# Redesigning a minibinder against large ribosomal subunit protein uL23

Target, uL23: MIREERLLKVILAPHISEKSTVNAEKHNTVVFRVAIDATKAEIKAAVAKLFEVEVESVRTLVSKGKTKRTGGRVGRRSDWKKAYVTLAAGADIDFVGGAE

Starting binder: SEEEIIRYYRERLERAEEMYKAIKRLLENDEEFKRRSGPGGNILFLLRWRIRAAERRRRRLARASSSPEARRIVREYEELIEKYKRLLEEVEQ

The predicted pose of the binder on its target:
Amino acid sequence: MIREERLLKVILAPHISEKSTVNAEKHNTVVFRVAIDATKAEIKAAVAKLFEVEVESVRTLVSKGKTKRTGGRVGRRSDWKKAYVTLAAGADIDFVGGAE
Amino acid sequence: SEEEIIRYYRERLERAEEMYKAIKRLLENDEEFKRRSGPGGNILFLLRWRIRAAERRRRRLARASSSPEARRIVREYEELIEKYKRLLEEVEQ
């Protein structure tokens, strides 16, 4: 059983783009940035628990962090993981933040 | 039935209260979680979402039943929504 505290650390942010908006409308799929060490099982449980929706499937992709340079030194931003979470038919997560 | 509706909202309320406690515990006790919860962090999105969800459920239950138990659950939702709002204000600072 995955603890609620772990699930709260799995989802880092929603990933909103033109592509993710199309997926939400056409395929009932939402996109999140997730912890690099998160498993598909953890991501499924986190989305289901945090947003109270039924999750059909999860796909993940690791994206490489961008290289940066500071005064002749080379640094690299951390790699991050993107999760494509397909919700069950009829389920929805409202990404539009209301004025409140 | 009305009894099934009331049981459903009682269960959702209990889950939402457990989630509130988990978030509050992490903000108080986990330095990394607290650091990531500042302006622009993920927890603001989640808190706003959960406030909207709780408000929606409160309204739906209030329309569906006026029984004493349903009214108790509605009041408990109102209290929980206020707890979430205070937590949101803390994170936004």

All structures and binding effects here are predictions, not measurements, and may be mistaken.

## M19I, I23F, W49F, R57N

This mutant's predicted grip on the target is tighter than the starting design's. Binder F23 keeps the contact with target L8, and binder F49 covers target F51 and I93 as tryptophan did. Binder I19 retains only target L50, while N57 trades a salt bridge with target E52 for a hydrogen bond. Phenylalanine may fit these hydrophobic spots better, but no replacement is tested alone. All four carry forward as the running best.

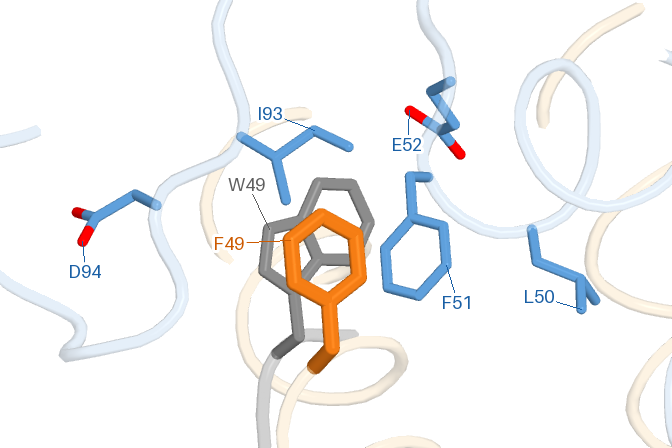
W49F near target F51 and I93, with the old side chain gray, the new one orange and target residues blue. Throughout, dashed lines are the polar contacts of just the one model drawn; the text counts only contacts that most of the models share.

## R12G, F23L, R25K, L26I

These replacements seem to diminish predicted affinity sharply. Binder L23 and I26 keep their predecessors' partners, but G12 and K25 lose salt bridges to target E52 and E5, respectively. Those losses are plausible culprits: even lysine, with the same charge, does not reproduce arginine's contact.

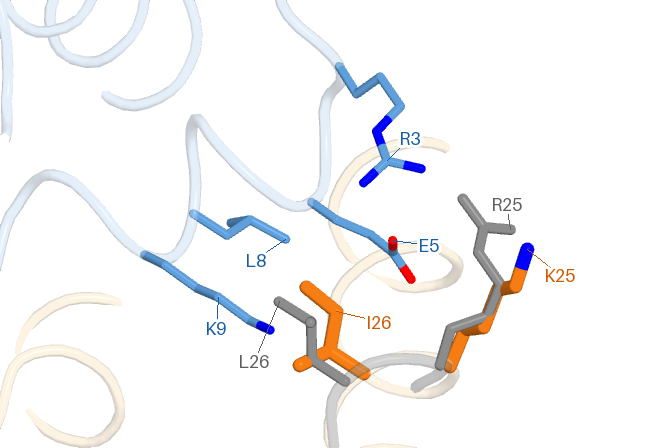
L26I and R25K beside target E5, L8 and K9.

## I19S, L46I, R50N, N57Y

The computed outcome of this set is a large loss of binding. Binder S19 exchanges packing against target L50 for a hydrogen bond to target E4, and binder I46 only grazes target F51. Shortening binder R50 removes both its salt bridge to target E52 and its hydrogen bond to the target backbone. Extra packing by binder Y57 apparently cannot compensate.

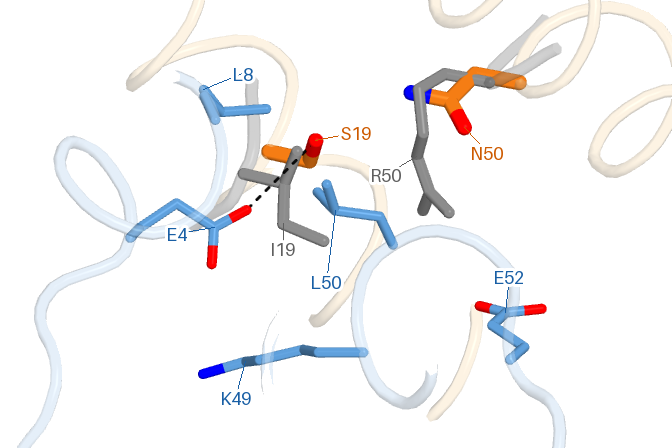
I19S and R50N with target E4, L50 and E52.

## L27Y, G40P, N42D, L44R

Compared with the running best, this mutant's modelled binding is about equivalent. Binder positions 27 and 44 make no lasting target contact. Binder P40 gains packing against target L12, while D42 loses its packing there but still hydrogen-bonds to the backbone, so the effects may cancel. None is kept.

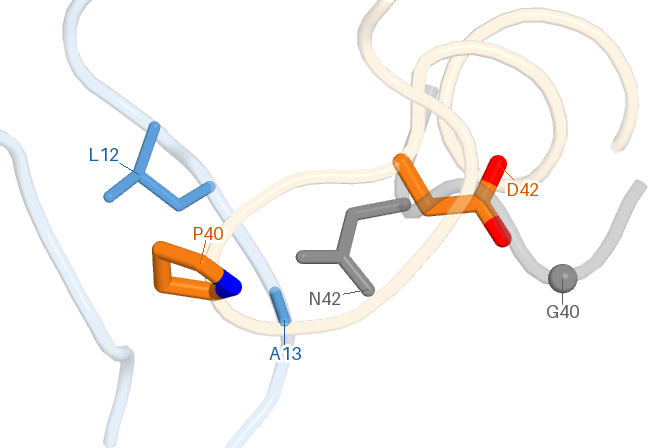
N42D and G40P next to target L12 and A13.

## F23D, N29E, N42I, N57R

The predicted effect of these replacements is a steep reduction in binding. No reliable bound arrangement emerges, so the new contacts are unknown. Putting a charge where binder F23 met target L8 could be costly, as could removing the polar side chain of binder N42 beside the target backbone.

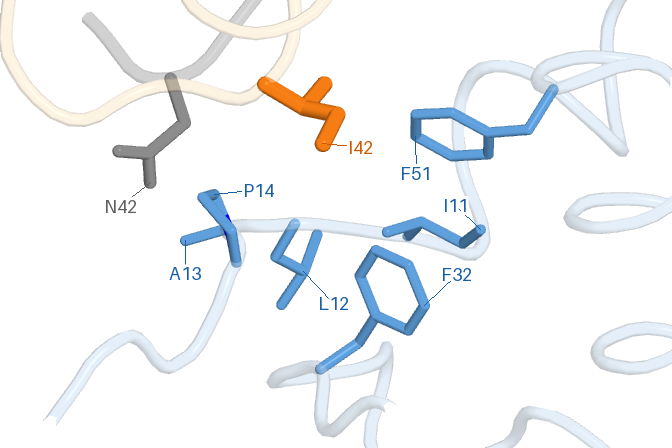
N42I with target I11, L12 and A13.

## I19W, F23W, D30Y, R59K

Placed in the running best, this set looks strongly unfavorable to predicted binding. Binder W19 touches more of the target than isoleucine did, and W23 still meets target L8. However, binder Y30 gives up the salt bridge to target K9, and binder N42 loses its hydrogen bond to target L12. Two tryptophans may be too bulky for helix 1 to sit as before.

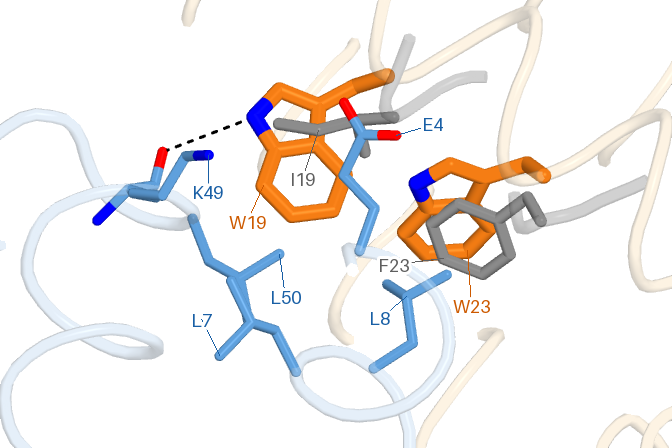
I19W and F23W against target L8, K49 and L50.

## R15E, F33Y, K34R, A53L

This mutant is expected to hold the target more tightly than the running best. Where alanine hardly reached the target, binder L53 rests against target F51 and E52. Binder E15 gains contact with the oppositely charged target K49, Y33 keeps target L8 and K9, and binder R34 stays off the interface. The added contacts probably help, though their shares cannot be separated. All four join the running best.

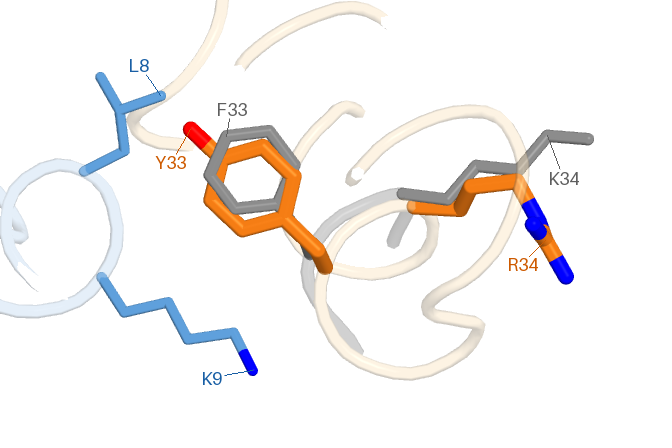
F33Y and K34R with target L8 and K9.

## R25Q, D30S, L46Y, F49V

This combination appears to lower computed affinity. Binder Q25 and S30 forfeit the salt bridges to target E5 and K9, and the smaller V49 no longer reaches target I93. Binder Y46 finds a hydrogen bond to the backbone of target I11 but leaves target F51, apparently too little return for those losses.

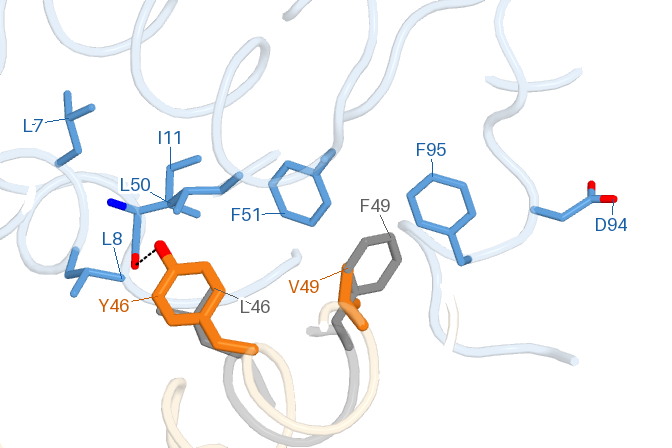
L46Y and F49V near target I11, L50 and F51.

## F23Y, L46I, F49L, R60I

The predicted result of these replacements is a loss of binding. Binder Y23 adds a hydrogen bond to the backbone of target L8, but I46 loses target F51 and L49 loses target I93. Thinner hydrophobic coverage is a likely cause. Isoleucine branches nearer the backbone than leucine, so the two need not fill the same space.

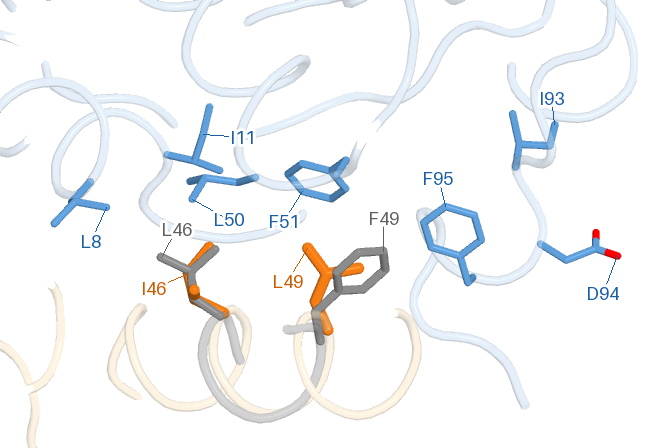
F49L and L46I near target F51 and I93.

## R25H, D30Y, R50L, R56H

Set against the running best, this mutant is predicted to bind far worse. Its position on the target is too uncertain to read contacts from. Binder R25, D30 and R50 had formed salt bridges with target E5, K9 and E52, and removing those charges together may leave it poorly anchored.

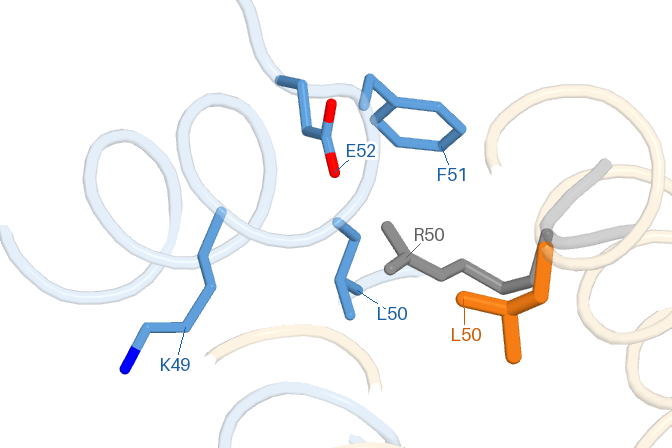
R50L, overlaid on the earlier design's pose, near target L50 and E52.

## A22T, Y33F, R36H, L53R

The modelled effect of this set is a reduction in binding. Binder T22 gains a hydrogen bond to target E4, while F33 loses target K9. Binder R53 hydrogen-bonds to the target backbone but gives up leucine's packing against target F51. Polar groups must shed water to pair up, so the new bonds may not repay the lost packing.

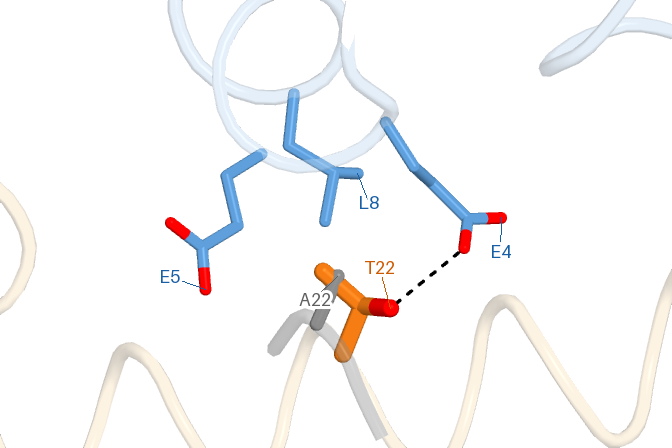
A22T beside target E4, E5 and L8.

## R12E, E18T, F49L, L53E

In the running best, these replacements seem highly unfavorable to computed binding. Binder E12 and E53 both put negative charge near target E52, which suggests repulsion. Binder L49 again falls short of target I93, and a new salt bridge from binder E15 to target K49 does not rescue the mutant.

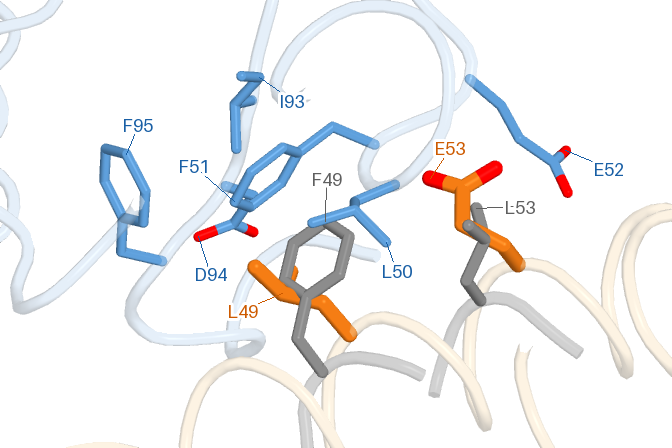
F49L and L53E with target F51, E52 and I93.

## R12K, A22Y, D30W, L46I

This mutant's predicted hold is much looser than before. Binder W30 loses the salt bridge to target K9, K12 scarcely reaches target E52, and I46 only brushes target F51. Binder Y22 adds contacts with target L8 and K49, but its bulk may displace neighbors, since binder L26 and Y33 both lose packing.

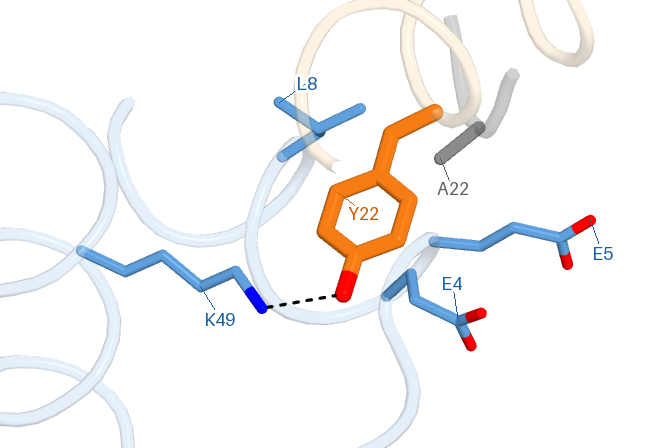
A22Y among target E4, L8 and K49.

## K21R, R36G, R48P, L80I

These replacements seem to enhance predicted affinity. None of the new residues touches the target consistently, so direct contacts do not explain the gain. Elsewhere, binder P39 now meets target K9 and binder E18 pairs with target K49, perhaps because glycine and proline adjust the backbone. All four enter the running best.

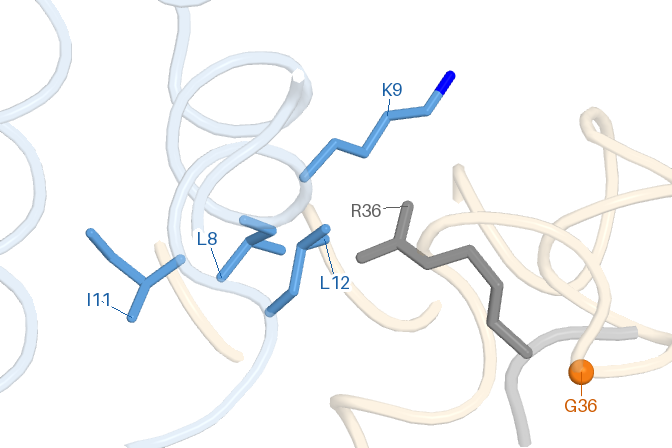
R36G near target K9, I11 and L12.

## R12M, E18D, L46V, R50A

The expected outcome of this combination is weaker binding. Binder A50 cannot make arginine's salt bridge to target E52 or its hydrogen bonds to the backbone of target K49 and L50. Binder V46 loses target F51, and D18 loses the pairing with target K49. Shorter side chains seem to lack the reach needed here.

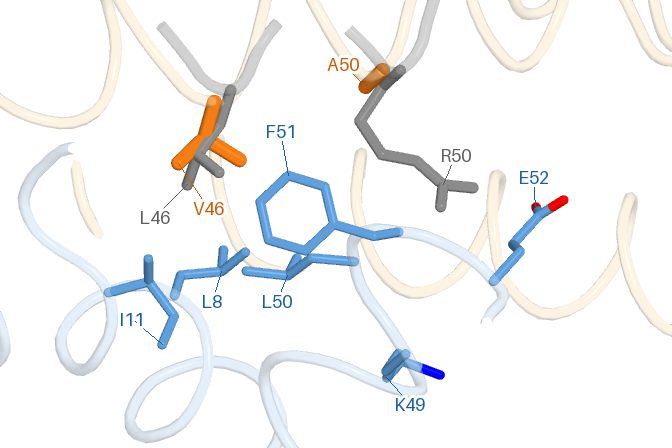
L46V and R50A facing target L50, F51 and E52.

## E18Y, R50Q, L53R, N57Y

Judged against the running best, this mutant's computed binding is worse. Binder Q50 keeps a hydrogen bond to the backbone of target L50, and binder R53 takes over the salt bridge to target E52, again at the expense of packing against target F51. Binder Y18 also drops the salt bridge to target K49. Relocating the arginine apparently does not make up for these losses.

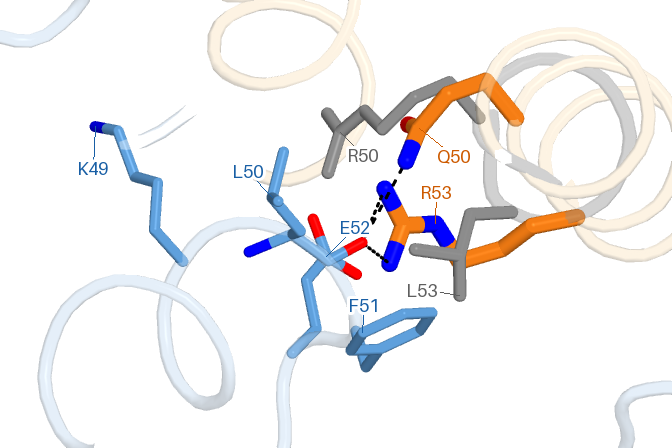
L53R and R50Q with target L50, F51 and E52.

## The overall best and what the predictions favor

The best design carries R15E, M19I, K21R, I23F, F33Y, K34R, R36G, R48P, W49F, A53L, R57N and L80I, and is predicted to bind far better than the start.

Its sequence: SEEEIIRYYRERLEEAEEIYRAFKRLLENDEEYRRGSGPGGNILFLLPFRIRLAERNRRRLARASSSPEARRIVREYEEIIEKYKRLLEEVEQ

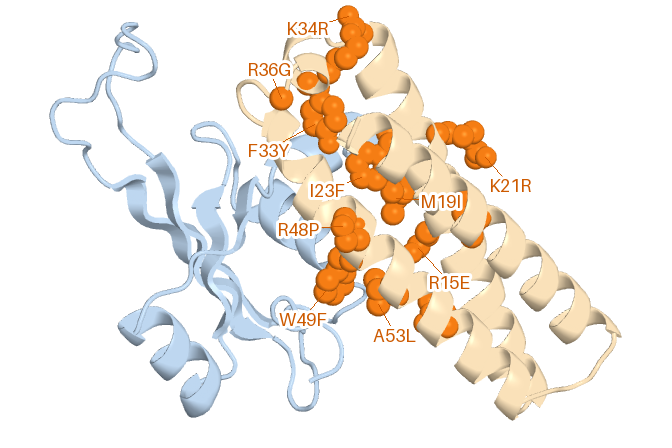
The final complex, with the target pale blue, the binder pale orange and side chains that differ from the start as orange spheres.

Because replacements came in groups, preferences at single positions are inferences. The predictions favor hydrophobic coverage of target L8, L50, F51 and I93. Binder helix 1 supplies I19, F23 and L26, and helix 3 supplies F45, L46, F49 and L53. Shape appears to matter: leucine at 46 and 53 reaches target F51, and an aromatic ring at 49 reaches target I93.

Around that patch, they favor complementary charges: binder R25 for target E5, binder D30 for target K9, and binder R12 and R50 near target E52. Binder R50 and N42 also hydrogen-bond to the target backbone.

They disfavor acidic residues beside target E52, charged residues at binder position 53, shorter side chains at 46, 49 or 50, and very bulky ones at 19 or 22. Extra contacts generally fail to improve predicted binding when they cost both established salt bridges and hydrophobic packing.